The target was a type II toxin-antitoxin system PemK/MazF family toxin from Actinomycetes.

Target sequence: MTASEAAPAPWEIWHARFNFDDRGYKFRPVLVLACSQDGLLAAMITSASNKLSLPLDTPLEDWRAAGLTKASLVRVGRIALLPPTYLDTAGRIGRLSPHDAHRVSQTLAALPR

Starting nanobody, numbered sequentially along the chain: QVQLVETGGGLVQPGGSLRLSCTASGFTFSDSWMYWVRQAPGKGLEWLSGISSDGSTTSYARSVKGRFTISRDNAKNTLYLQMNSLQPDDTAVYFCVKTSKDFSETRFLNYWGQGTQVTVSS

The two are predicted to dock like this:
Amino acid sequence: MTASEAAPAPWEIWHARFNFDDRGYKFRPVLVLACSQDGLLAAMITSASNKLSLPLDTPLEDWRAAGLTKASLVRVGRIALLPPTYLDTAGRIGRLSPHDAHRVSQTLAALPR
Amino acid sequence: QVQLVETGGGLVQPGGSLRLSCTASGFTFSDSWMYWVRQAPGKGLEWLSGISSDGSTTSYARSVKGRFTISRDNAKNTLYLQMNSLQPDDTAVYFCVKTSKDFSETRFLNYWGQGTQVTVSS
């Protein structure tokens, strides 16, 4: 079973690599919004206890069912275009509940200019 | 302040064509990668196409490759999307998107236009 077994799909949560400084990187949870052979469109996920609040942060109500280990939010204002190779192939965390996917979809409609 | 204004949307029949334009201001357009993203009503985002700052590199999602052509005119600060062979599934709001070049290797899609509606209906 080699085809599509690891392919990311919309509304899934994966660990993905981010380069935040000149020499380092971290794996962070991200919400997959779209995936193609040319790139992965993903929103940042962070702890709901993060002191920094950003516009369009969307707290997840069903974060446990989505596979996350603590109360988390989606930073709809921090959407990244990543190489698909930055996904940790063993790092699929889960998938948003339909309820949370709808809430994120509503926030996406309000993206700032 | 960054502004992106999309124009060129409208109602077309299946098989038709539209050319979208995005006029940019408030930043150095020629230094920025630009993207087109769409969103059908009640659906998630779909990345469609991207173009490098000088226009030398382009990329396309499979759903639009061969039908859509991204281009830019840096002298006019304008991004384009030529859309041919439109189908009902192409119905969506189409957004012009600017990435930030200030972040290291991660490209954040920080600024989005207001969007232009494209409706493909028989």

Nothing was measured in the lab: every structure and outcome here was a computational prediction.

With S59Y and T106I, predicted binding suffered, and the starting design remained the incumbent. The binder's T106, in CDR3, had rested against target F18, whereas S59 in CDR2 had no stable partner. The variant could not be placed reliably on the target, so its contacts offered no explanation.

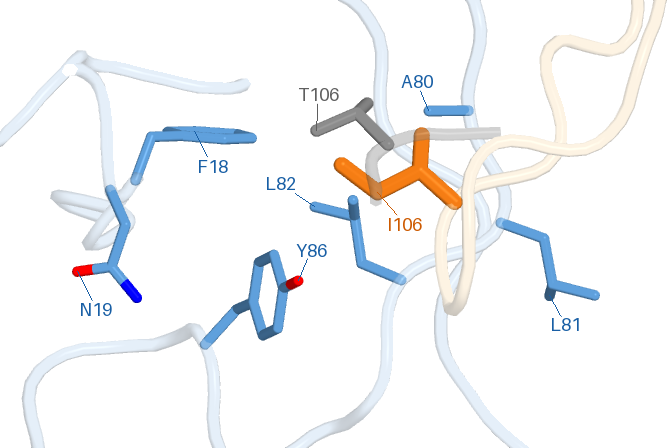
T106I near target F18, N19 and L82, with the old side chain gray, the new one orange and target residues blue. Here and below, any dashes link polar atoms that lie close in one sampled model; only those that persist from model to model count as bonds in the text.

Introduced into CDR3, F103Y and S104G left predicted affinity about the same and were not kept. Unlike the phenylalanine, Y103 lay along the target loop of N19, F20, D21 and D22, while position 104 stayed peripheral. The binder's E105 gained contacts with target P83 and Y86, and its F108 lost target M44. A broader interface did not automatically make a better design.

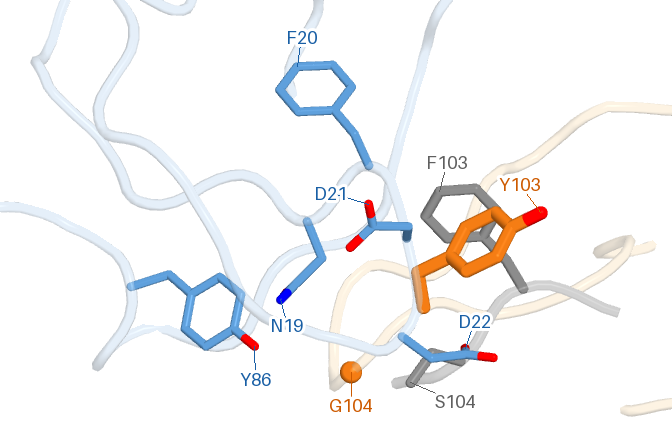
F103Y and S104G beside target N19 to D22 and Y86, with the old binder overlaid on the new pose.

Grafting T99A and N110D onto the incumbent improved its modelled grip, and both CDR3 substitutions were carried forward. N110 had lacked a steady partner, but the negatively charged D110 formed a salt bridge with target R78. Position 99 engaged the target neither before nor after, making the charge pair the likelier cause, though it was not tested alone.

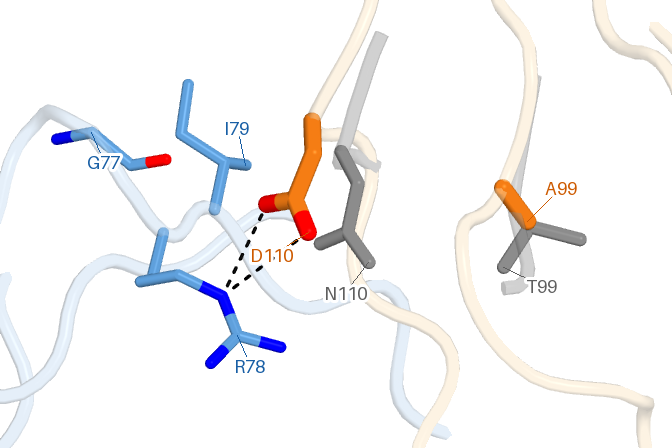
N110D and T99A, with target G77, R78 and I79.

Following R107M, F108I, L109F and D110L, the binder was predicted to bind far more weakly. In the incumbent, the backbones of R107 and L109 had hydrogen-bonded to target L81 and I79, much as neighbouring strands pair, while F108 lay against target R78 and A80. No dependable pose emerged. Leucine could not have preserved the salt bridge, but any of the substitutions might have contributed.

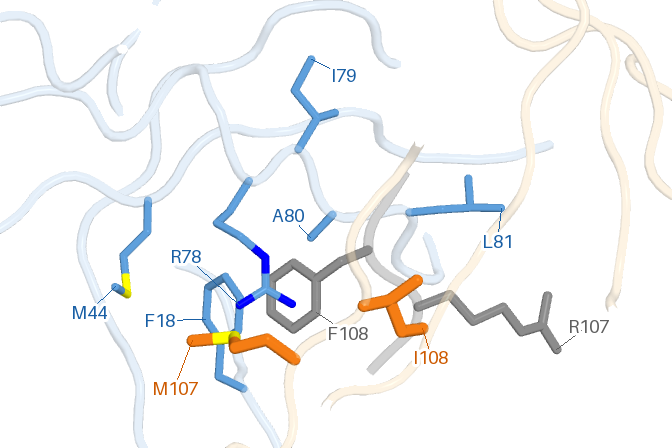
R107M and F108I overlaid on the earlier design's pose, near target F18, M44 and R78 to L81.

Once T106S and F108Y were introduced, the binder was expected to hold the target much more loosely, and its position became uncertain. Serine removed a methyl group beside target F18, and tyrosine added a hydroxyl to the ring that had met target R78 and A80. So large a loss from such small changes suggested a close fit at one or both sites.

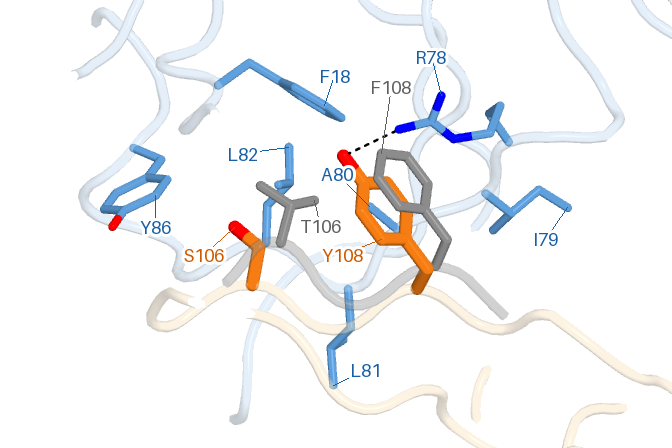
F108Y and T106S among target F18, R78 to L82 and Y86.

With S53G, D102V, F103Y and S104G, predicted binding improved, and this variant became the incumbent. Y103 again lined target N19 to D22, E105 gained target P83 and Y86, and T106 hydrogen-bonded to the backbone of target N19. Neither position 53 in CDR2 nor 102 in CDR3 held a lasting contact. Since F103Y and S104G had been neutral earlier, the gain may have depended on altered loop flexibility or on the substitutions adopted in between.

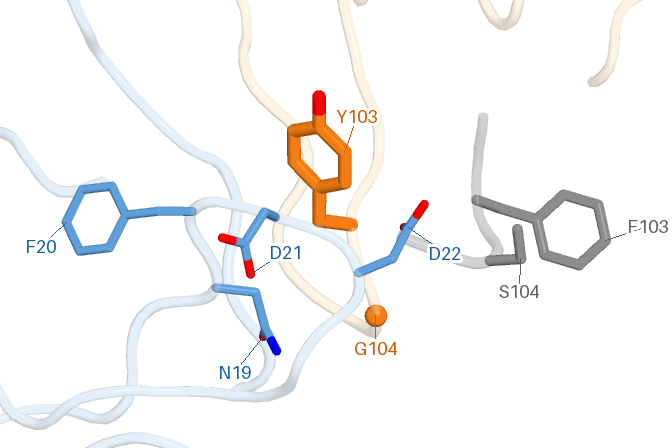
F103Y and S104G beside target N19 to D22, with the old binder overlaid on the new pose.

Introduced together, Y35M, G104S, R107E and D110E severely compromised predicted affinity. M35 in CDR1 still touched target L81, and E107 kept the backbone bond to it. However, E110 lost the salt bridge to target R78, and Y103 slipped off target N19 and D22. Glutamate has aspartate's charge but is one carbon longer, so the bridge apparently depended on geometry too.

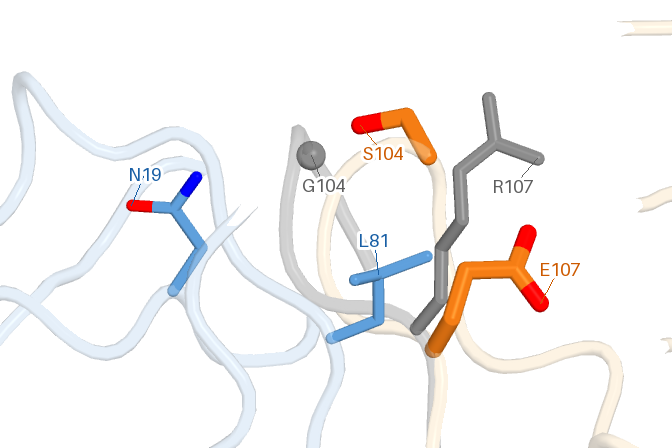
R107E and G104S, with target N19 and L81.

Grafting Y103F and E105R onto the incumbent left its computed grip essentially unchanged, and neither was retained. F103 covered the same target loop, suggesting that the ring mattered more than the hydroxyl. Despite its reversed charge, R105 kept the contacts with target P83 and Y86, including a hydrogen bond from its own backbone, which required no particular charge.

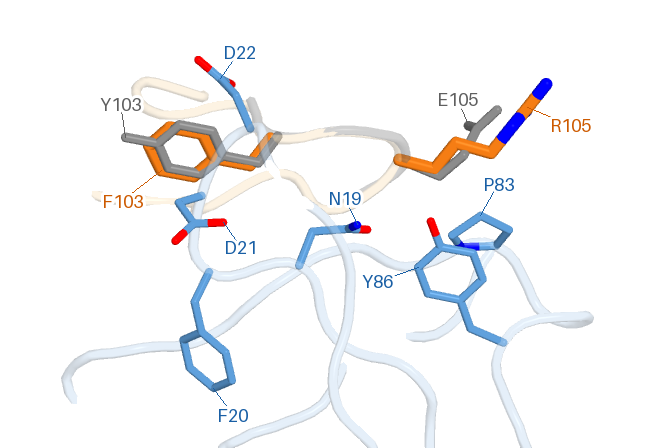
E105R and Y103F beside target N19 to D22, P83 and Y86.

Following Y35I, E105I, T106F and R107V, predicted binding was far weaker, with no trustworthy pose. The incumbent's T106 had nestled among target F18, N19 and L82 and hydrogen-bonded to N19. A bulky phenylalanine with no hydroxyl plausibly fitted badly there, although the binder's Y35 and R107, both against target L81, had also been replaced.

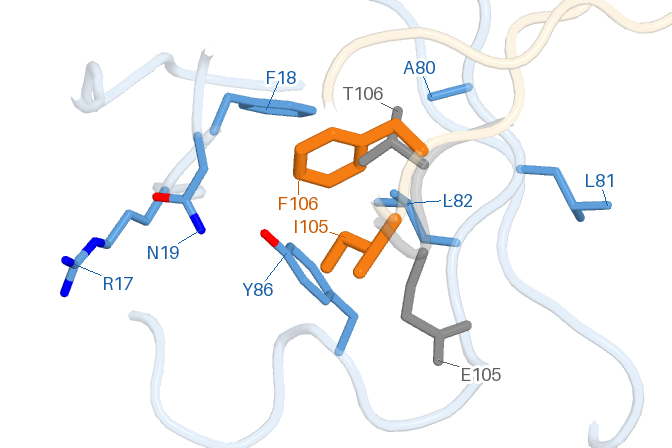
T106F and E105I near target R17 to N19, A80 to L82 and Y86.

Once Y103T, G104Q, T106Q and R107I were in place, the modelled binder held on more loosely. Q104 made backbone hydrogen bonds to target N19 and Y86, and I107 preserved the contacts with target L81. But T103 merely grazed target D21, and Q106 bonded to the backbone of target N19 without threonine's additional bond to that residue. These losses may have outweighed the gains.

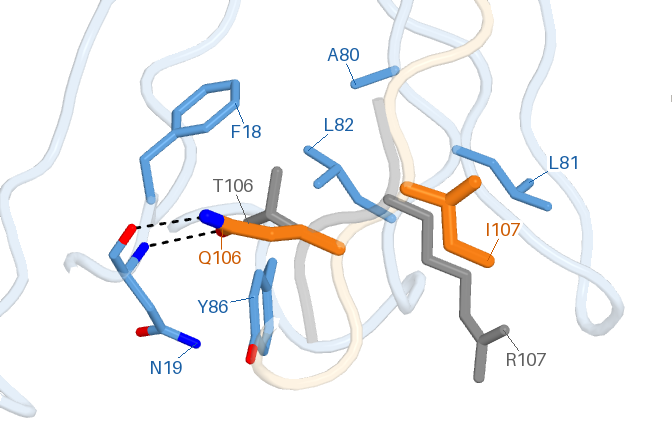
T106Q and R107I among target F18, N19, A80 to L82 and Y86.

With V102I and F108I, computed binding improved, giving a new incumbent. I102 just brushed target D22, which Y103 no longer reached. I108 stayed against target F18 but gave up the phenylalanine's contacts with target R78 and A80. The contacts did not readily explain the gain, though the result showed that F108I, earlier part of a much poorer variant, could be accommodated.

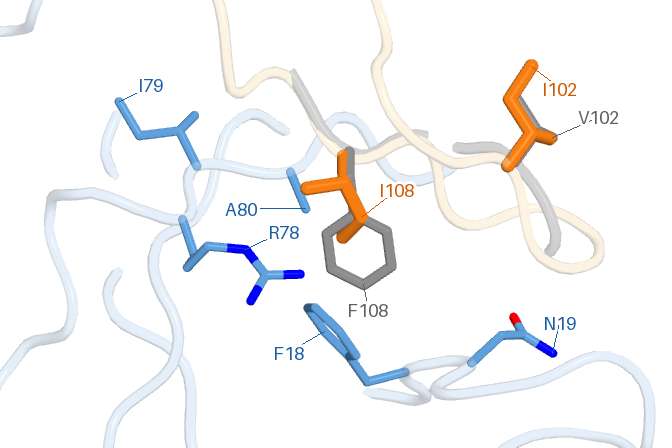
F108I and V102I, with target F18, N19 and R78 to A80.

Introduced into this binder, Y35K, Y103F, R107N and L109N sharply reduced predicted affinity and left the binding mode unresolved. Y35, R107 and L109 had all leaned on target L81. Because Y103F had been tolerated before, the likelier problem was placing lysine and short polar side chains around that hydrophobic leucine.

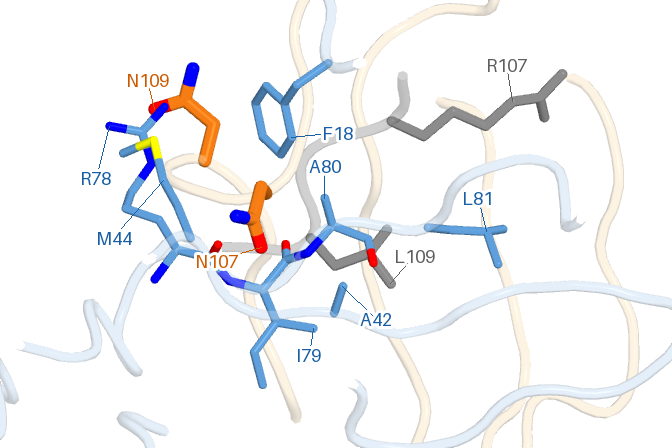
R107N and L109N overlaid on the earlier design's pose, near target F18, A42, M44 and R78 to L81.

Grafting G104L, T106I, R107M and I108E onto the incumbent greatly loosened its predicted grip. With no credible new pose, only the old contacts offered clues. Isoleucine lacked the hydroxyl that T106 could offer target N19, and glutamate put a charge where I108 had met the nonpolar ring of target F18.

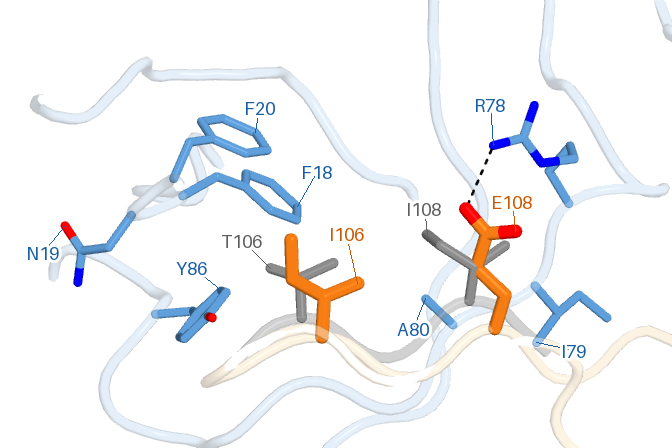
T106I and I108E near target F18 to F20, R78 to A80 and Y86.

Following Y103E, T106V, R107Y and I108Y, the binder was expected to bind much more weakly and could not be positioned with confidence. E103 replaced a ring beside target D21 with a potentially repulsive charge. V106 kept threonine's shape without its hydroxyl, and Y108 added bulk beside target F18. Their separate effects remained unknown.

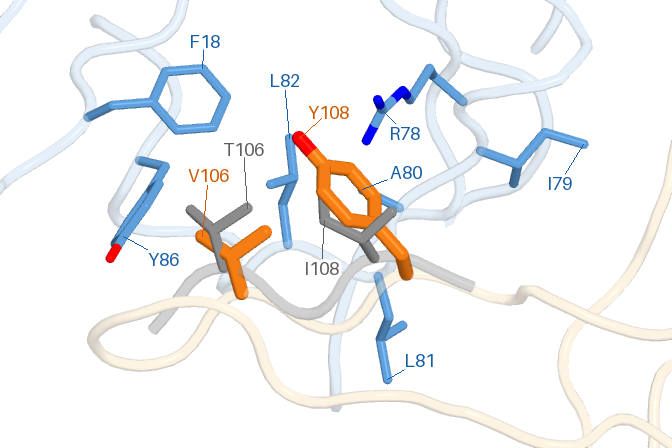
T106V and I108Y among target F18, R78 to L82 and Y86.

Once Y103S and L109V were made, modelled binding was far looser. S103 hydrogen-bonded to the backbone of target N19 but lost the ring's broad contact with the loop, and T106 lost its own bonds to N19. V109 retained the backbone bond to target I79, yet its packing shifted from target L81 to I79 and A80. Either smaller side chain could have been responsible.

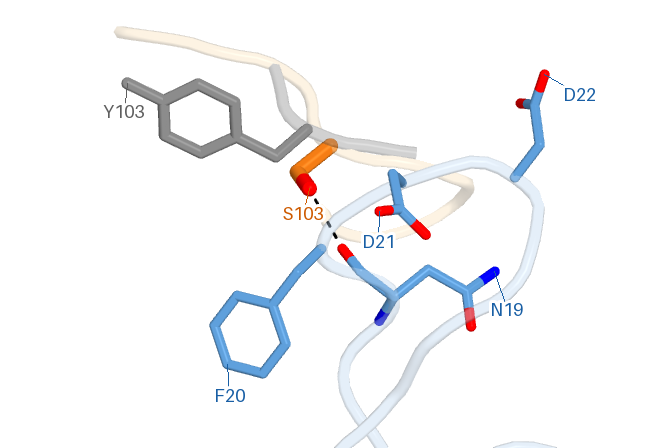
Y103S beside target N19, F20, D21 and D22.

With Y35L, Y103N, I108R and D110W, predicted binding suffered badly, and no reliable complex emerged. The variant removed aromatic rings from beside target L81 and the N19 loop. It also replaced the acidic partner of target R78 and introduced a positive charge nearby, which probably made matters worse.

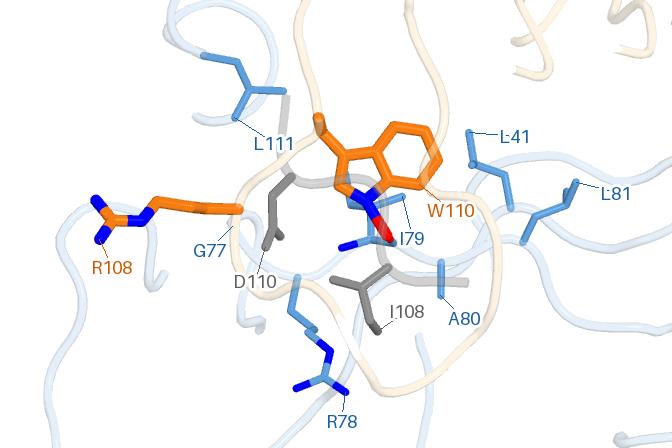
D110W and I108R near target L41, G77 to L81 and L111.

The best design overall was the variant that added V102I and F108I. Relative to the start, it carried S53G, T99A, D102I, F103Y, S104G, F108I and N110D. Its predicted binding was far better, although its interface was modelled with only moderate confidence.

Final sequence: QVQLVETGGGLVQPGGSLRLSCTASGFTFSDSWMYWVRQAPGKGLEWLSGISGDGSTTSYARSVKGRFTISRDNAKNTLYLQMNSLQPDDTAVYFCVKASKIYGETRILDYWGQGTQVTVSS

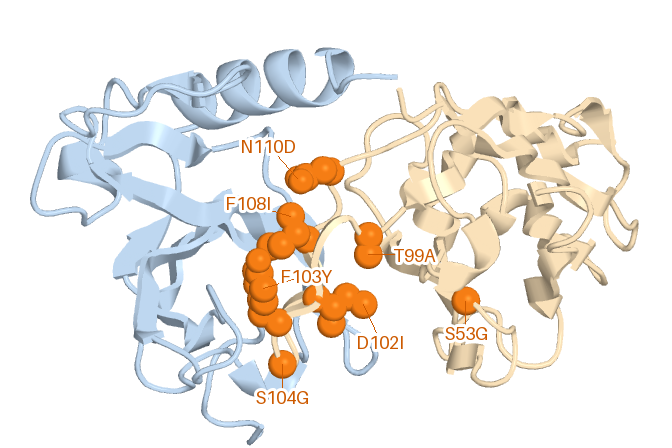
The whole final complex, with the target pale blue, the binder pale orange and side chains that differ from the start as orange spheres.

The predictions favored a CDR3 whose backbone at 107 and 109 paired with target L81 and I79. Around that pairing, they favored an aromatic ring at 103 against target N19 to D21, threonine at 106 bonding to target N19, a hydrophobic residue such as isoleucine at 108 against target F18, and aspartate at 110 facing target R78. The binder's Y35, R107, L109 and framework W47 surrounded target L81, while position 105 appeared to accept either charge.

The changes to avoid, by these predictions, were losing the ring at 103, putting polar or charged groups at 108, and replacing Y35, T106, R107, L109 or D110. Every variant combined substitutions, so each of these preferences remained an inference from recurring patterns.